# Fitting a nanobody to an antitoxin surface

The surface this nanobody covers is made of helices and nearby loops, with nonpolar patches lying beside acidic and basic side chains. It belongs to an antitoxin Xre/MbcA/ParS-like toxin-binding domain-containing protein from Gammaproteobacteria.

Target sequence: MMSDMTEEERVQLTQGVLGLLDDWGISGKDQLLLLGLNDAPAREIRQLRENRPLPDIPDVMLRVEHLICIADALRTTYPFSRHMGKLWMNKPNRKFRQRTPAATMVEDGIVGLISVRSYLDCSYSWDITTSVS

Starting binder: EVQLVESGGGVVQPGGSLRLSCAASGFLFFLYALYWYRQAAGIERELIASISASGRTKYVDSVKGRFTISRDNSENTMYLQMNSLRAEDTGLYYCAAQNVLGFNDDEEDFLYWGQGTLVTVSS

Computed backbone of the complex, before any changes:
Amino acid sequence: MMSDMTEEERVQLTQGVLGLLDDWGISGKDQLLLLGLNDAPAREIRQLRENRPLPDIPDVMLRVEHLICIADALRTTYPFSRHMGKLWMNKPNRKFRQRTPAATMVEDGIVGLISVRSYLDCSYSWDITTSVS
Amino acid sequence: EVQLVESGGGVVQPGGSLRLSCAASGFLFFLYALYWYRQAAGIERELIASISASGRTKYVDSVKGRFTISRDNSENTMYLQMNSLRAEDTGLYYCAAQNVLGFNDDEEDFLYWGQGTLVTVSS
Repeated sequence: MMSDMTEEERVQLTQGVLGLLDDWGISGKDQLLLLGLNDAPAREIRQLRENRPLPDIPDVMLRVEHLICIADALRTTYPFSRHMGKLWMNKPNRKFRQRTPAATMVEDGIVGLISVRSYLDCSYSWDITTSVS
Repeated sequence: EVQLVESGGGVVQPGGSLRLSCAASGFLFFLYALYWYRQAAGIERELIASISASGRTKYVDSVKGRFTISRDNSENTMYLQMNSLRAEDTGLYYCAAQNVLGFNDDEEDFLYWGQGTLVTVSS
């Protein structure tokens, strides 16, 4: 998956993921937690801000894969309004014990990522029938 | 630069089949949701099928069961298999692509578009 990418492509993916988390309103500290980098050396954190790729660590790459799938599912669910995907990410949801999906991902670690992904994989397309929680 | 090039259009009789292709270049194909749109003369362009970056497909009711969207990430190509074609399917078919990670405010809901390929269903 990432093994076939050039360094430049890995940097593009990294910046895309960080930009996605920014757009969802997730703080820089919480982004690191989400990516499994909370204990990363300051050197590695500075490298991300200097347009370097995320470390090629299996746990980090698995979390990136979940984030891509979540973003993809939101794009498919709201194909004409990426604003609706952002709103969904930040609206309290009964399925997550009245937490936002963003908060769930930050607080519950990899299990939170899987939970949000699984919820979206079961949602249907053009006709968003999920009621306000 | 992102480029999308459709091909495979042509003239076919009712009940016939065509396979459209959309060849992509200039981006990380696996990060893009992909779409087929159709435009009949005098009508607004309409979305008819989509395939997400992870391969999840969706169709409008008028093409369900007749059209199949697919993608081959190793070839950077999306396809539309069109079966049981009807006169109402005549139109210009466009592919479109959108980066699933692209939340840049400067590119508000931007879709990259191909130039279209003409499908004519007539006797």

Every structure and binding outcome here is a computer prediction, with nothing measured. Each candidate mutates the incumbent, the best binder so far, in its binding loops, CDR1 to CDR3. Numbering is sequential along each chain and follows no antibody scheme.

At the start, CDR1 rests on target M5, E9, L13 and I68, and CDR2 hydrogen-bonds to target D72. CDR3 reaches from target G16 and V17 across to R75 and R82.

## The helix carrying target D72 and R75

What does V100I do in CDR3? Predicted affinity is higher. Like valine, isoleucine lies against target D72 and R75, and its extra carbon probably fills the space more fully. Binder D105 also gains a backbone hydrogen bond with target R82. This candidate becomes the incumbent.

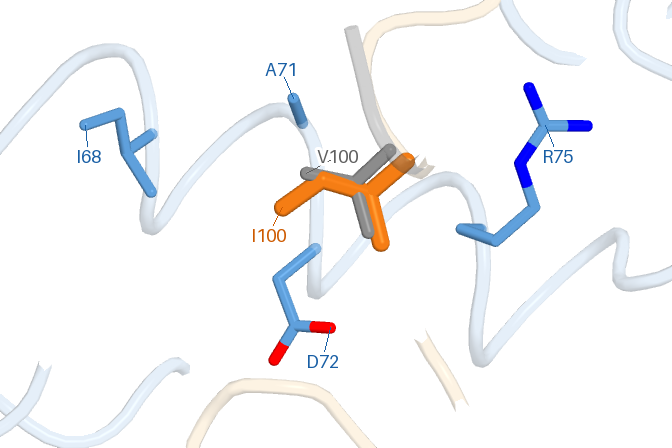
V100I beside target I68, A71, D72 and R75, with the old side chain gray, the new one orange and target residues blue. Here and below, any dashes link polar atoms that lie close in one sampled model; the text goes by what most predictions agree on, which may be fewer bonds.

How do A33I, S54M, Q98I and F103Y fare together? The modelled interface improves. In CDR1, I33 reaches target R75 and T76, where alanine had no steady contact. In CDR2, M54 trades serine's side-chain hydrogen bond to target D72 for packing, keeping the backbone bond. In CDR3, I98 stays on target R75 but loses glutamine's bond to the P79 backbone, while residue 103 moves from target Q15, G16 and G19 to L20, D23 and R75. Added nonpolar packing may explain the gain, though no single mutation can be credited. All four carry forward.

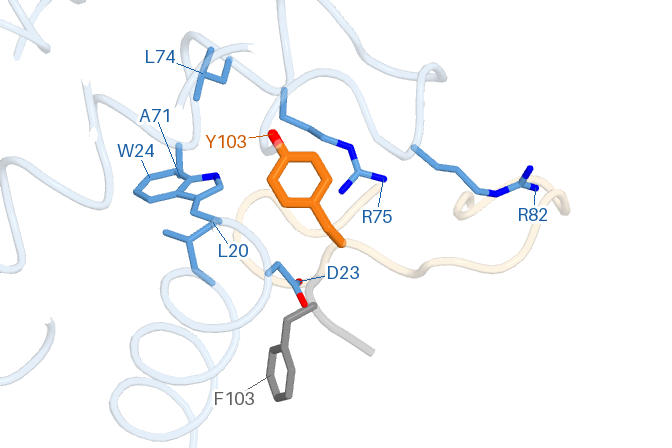
F103Y with target L20, D23, R75 and their neighbors.

## The flanks of the site

What follows from Y35K in CDR1 with L101Y, D106N and E107R in CDR3? The result is a large predicted loss. Binder Y101 keeps leucine's contacts with target G16 and L20 but loses V17. Binder residues 35 and 106 give up faint contacts with target P79 and R82, respectively, while R107 gains a backbone hydrogen bond with the latter. The pose shifts, and binder I100 leaves target R75. Extra bulk or altered charge could be responsible.

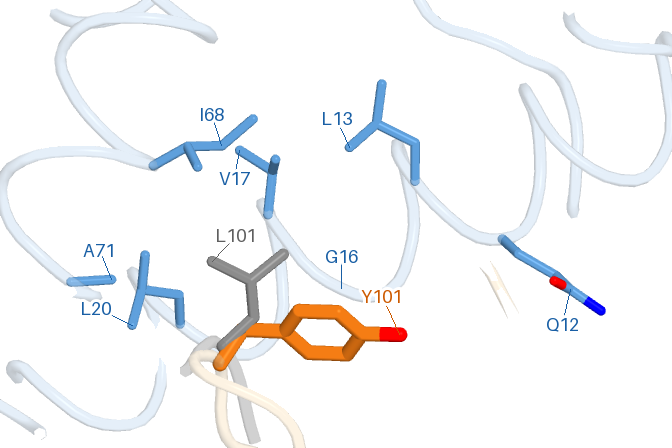
L101Y among target L13, G16, V17 and L20.

How does the incumbent respond to F30V, I33D, M54L and E108Q? Predicted affinity is much lower. Binder residue 30 leaves target M1 and M5 for W126 and I128. Binder L54 adds target C69, Y124 and W126, while position 108 remains out of contact. Binder D33 loses target T76 and brings a negative charge near target D72. That repulsion is a plausible cause, though it is not tested alone.

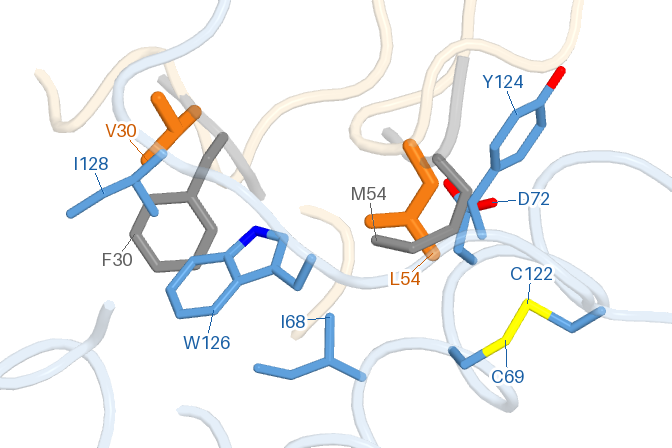
M54L and F30V with target C69, D72, Y124, W126 and I128.

## The center and the CDR3 rim

What happens with S52Y alone in CDR2? It is computed to be unfavorable. Serine's hydrogen bond to target D72 gives way to ring packing on D72, R75 and T76. Meanwhile, binder I33 loses target T76 and binder I98 loses target R75. The ring seems to sacrifice a well-placed bond and displace its neighbors.

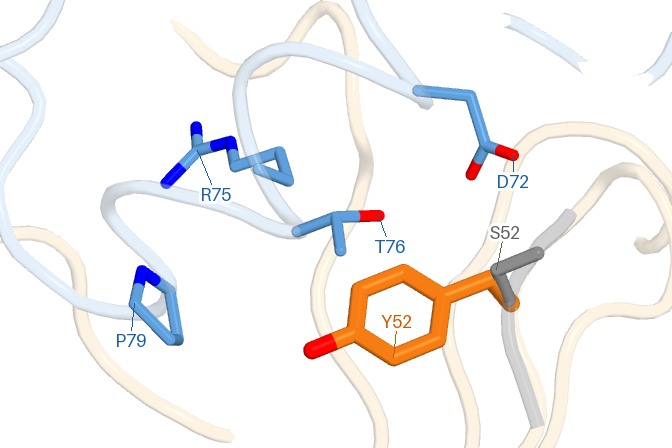
S52Y beside target D72, R75, T76 and P79.

And I100V paired with F110Q in CDR3? The modelled interface deteriorates. Valine keeps target A71 and D72 but loses I68 and R75. Binder Q110 lacks phenylalanine's light touch on target R82, and the pose shifts. Given the earlier result for V100I alone, shortening residue 100 is the likelier cause.

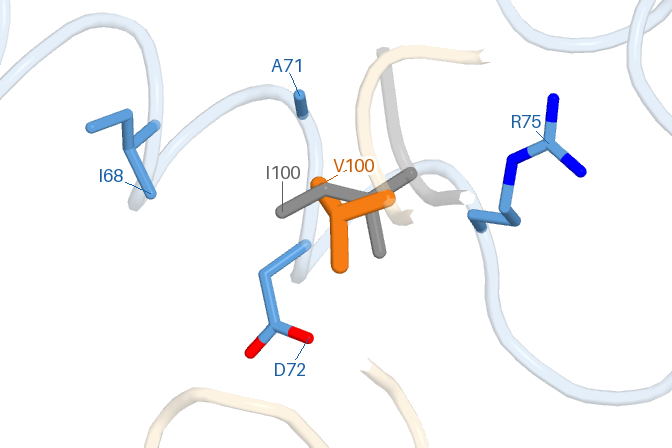
I100V against target I68, A71, D72 and R75.

Where do A53L, N99D, L101T and N104S lead? They bring a large predicted loss. Binder L53 contacts target D72 as alanine did, and binder residues 99 and 104 still only graze target R75 and R82. Binder T101 retains target G16 but loses V17 and L20, while binder I33, I98 and I100 each shed packing. Smaller, more polar threonine may suit this nonpolar patch poorly, but the other mutations could contribute.

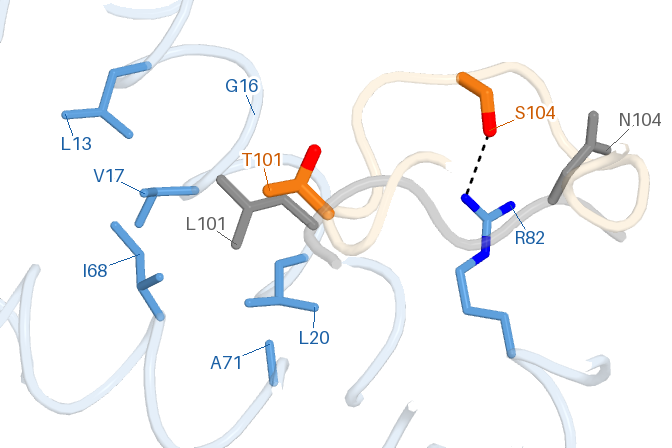
L101T and N104S with target G16, V17, L20 and R82.

Do E107W and E108D in CDR3 make a difference? Predicted affinity is about the same. Neither position has a lasting target contact before or after, which probably explains why even tryptophan is tolerated. The incumbent stays.

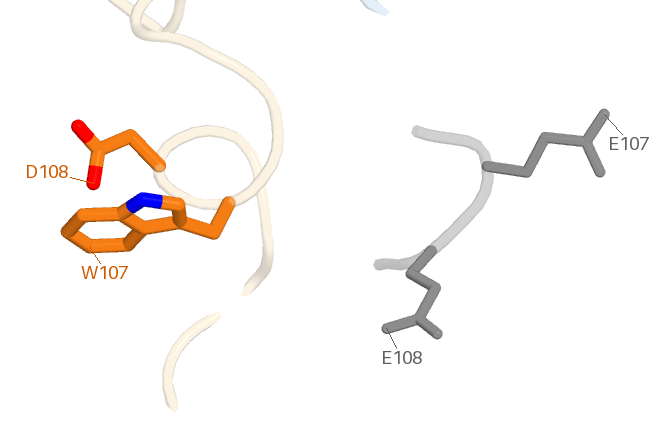
E107W and E108D, with the old binder laid onto the new pose and no target residue close enough to draw.

## CDR1 and CDR2 near target I68

What comes of L31I with M54I? The pair is computed to be unfavorable. Binder L31 packed against target L13 and I68, whereas I31 only brushes L13. Binder I54 still touches target D72 but loses the backbone hydrogen bond. Isoleucine branches next to the backbone, which may fit poorly at either site.

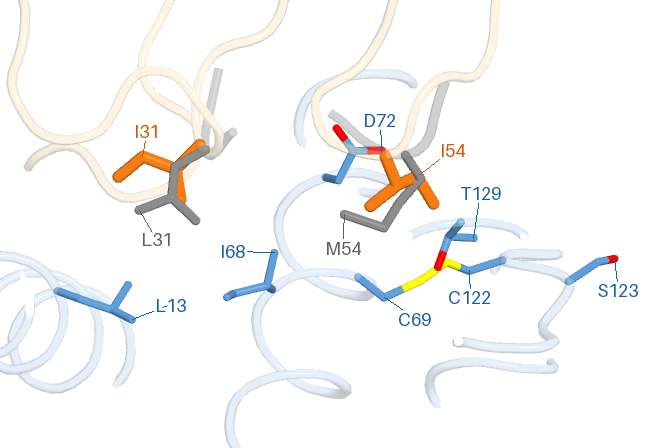
M54I and L31I near target L13, I68, C69 and D72.

How does A53K in CDR2 fare beside the target's acidic D72? The modelled interface deteriorates sharply. Lysine keeps alanine's packing and backbone bond there and adds target I68, but forms no salt bridge. The pose shifts, costing binder L28, M54 and Y103 their packing on target Q12, D72 and D23, respectively. The site apparently has trouble housing a long, charged side chain.

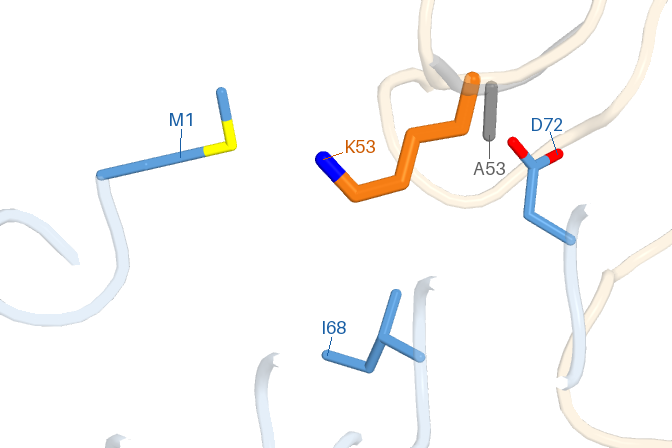
A53K with target M1, I68 and D72.

## Target R75 and the adjoining loop

What is the effect of G102I with F110Q in CDR3? It is a predicted gain. Binder I102 keeps glycine's backbone bond with target R75 and adds packing on G16. Binder residue 110, which only grazed target R82, now hydrogen-bonds to R75 and lies against F80. Binder I98 gains target P79, and binder Y103 exchanges target D23 for S81. F110Q made no steady contact when paired with I100V, so its role seems to depend on context, and neither mutation earns sole credit. Both join the incumbent.

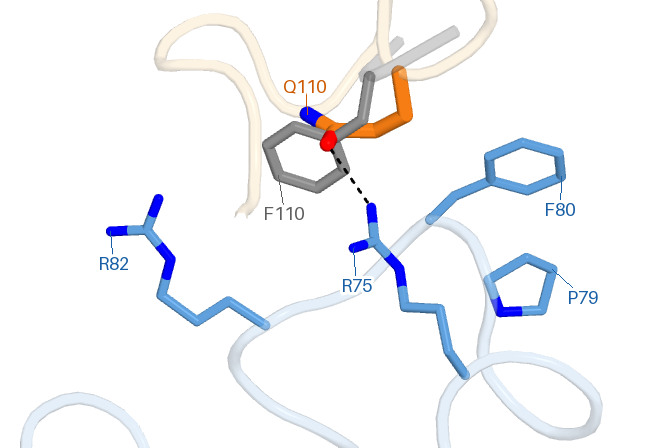
F110Q beside target R75, P79, F80 and R82.

What if CDR3 takes I98W, I100S, Y103W and N104Q? Predicted affinity is far lower. Binder W103 spreads over a broad patch including target L20, W24, L74 and K86, and binder Q104 engages target D23 and R82. However, binder W98 loses target P79 and F80, and binder S100 only skims target A71 and R75. In the shifted pose, binder N99 and Q110 lose their bonds to target R75. New contacts at the edge apparently cannot replace those at the center.

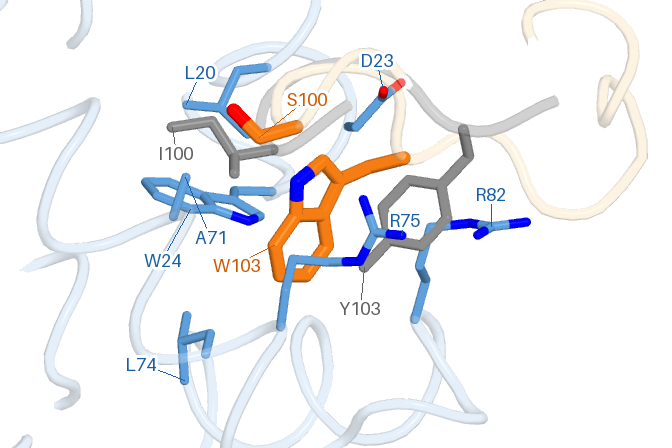
Y103W and I100S with target L20, W24, A71, L74 and R75.

What about I98D with I100W? This candidate is computed to be strongly unfavorable. Binder D98 forms a salt bridge with target R75 but gives up isoleucine's packing. Binder W100 leaves target I68 and D72 and reaches L20 and R82. The pose shifts, and binder N99 and I102 lose their backbone bonds with target R75. A charge pair seems to be poor compensation for the disturbed fit.

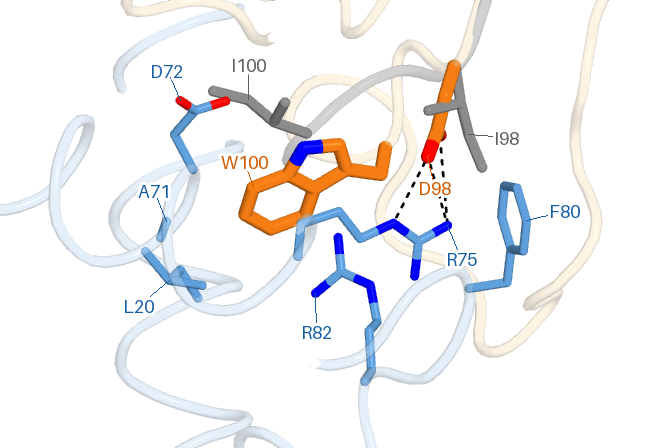
I100W and I98D near target L20, D72, R75 and R82, with the old binder laid onto the new pose.

How does I33Y in CDR1 compare with the incumbent? It gives a predicted loss. Tyrosine keeps the packing on target R75 and T76 and adds a hydrogen bond to T76. Yet the pose moves, binder I98 leaves target P79 and F80, and binder N99 loses its bond with target R75. The larger ring probably makes its bond at CDR3's expense.

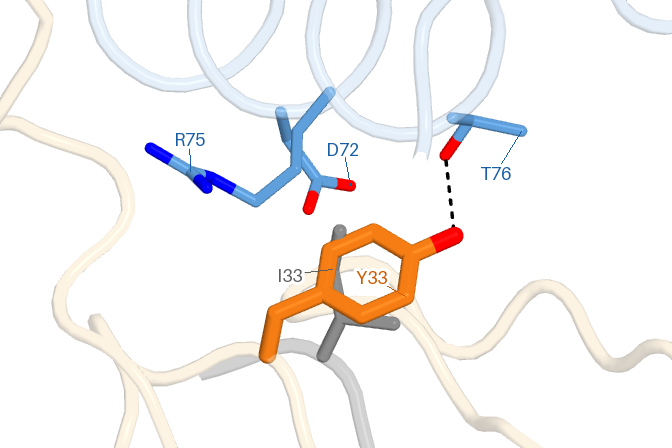
I33Y beside target D72, R75 and T76.

What does Y103L change in CDR3? Predicted affinity is lower. Tyrosine lay against target R75, S81 and R82, while leucine only brushes Q12, Q15 and G16. As the pose shifts, binder I98 loses target P79 and F80, and binder I102 loses its bond with target R75. This suggests that tyrosine helps hold CDR3 against the target's loop.

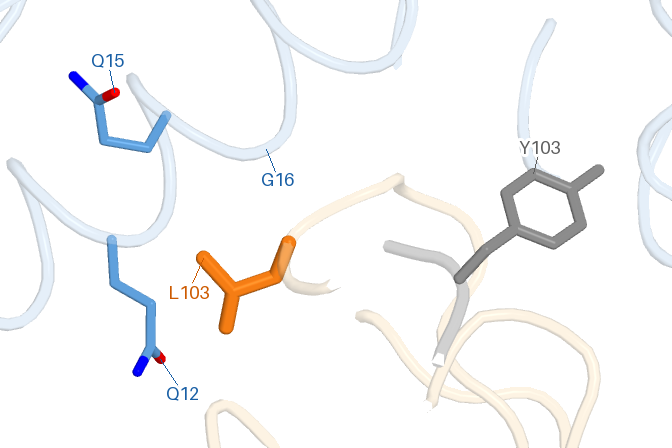
Y103L near target Q12, Q15 and G16, with the old binder laid onto the new pose.

## The whole interface

The best design is the candidate that adds G102I and F110Q to A33I, S54M, Q98I, V100I and F103Y. Its predicted affinity is far higher than the starting binder's, and its interface is modelled with confidence.

Final binder: EVQLVESGGGVVQPGGSLRLSCAASGFLFFLYILYWYRQAAGIERELIASISAMGRTKYVDSVKGRFTISRDNSENTMYLQMNSLRAEDTGLYYCAAINILIYNDDEEDQLYWGQGTLVTVSS

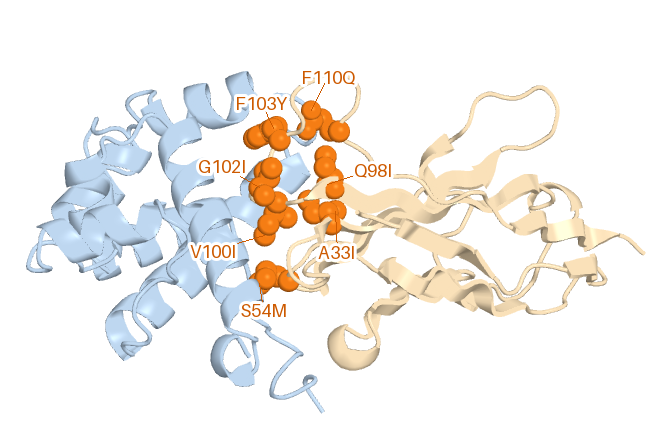
The final complex, with the target pale blue, the binder pale orange and side chains that differ from the start as orange spheres.

The predictions favor a binder that surrounds target D72 and R75. For D72, that means a small hydrogen-bonding serine at binder position 52 and backbone bonds from A53 and M54. Around target R75, they favor medium-sized nonpolar side chains, here isoleucines, at binder positions 33, 98 and 100, with tyrosine at 103 and the I102 and Q110 pair. Binder leucines 31 and 101 cover the neighboring helix at target L13 and G16.

The models disfavor tyrosine at binder position 33 or 52, lysine at 53 and leucine at 103. Combinations that resize binder I100, replace L101 or put an acid near target D72 also fare poorly. Above all, they favor adding contacts in ways that preserve the central packing and backbone hydrogen bonds.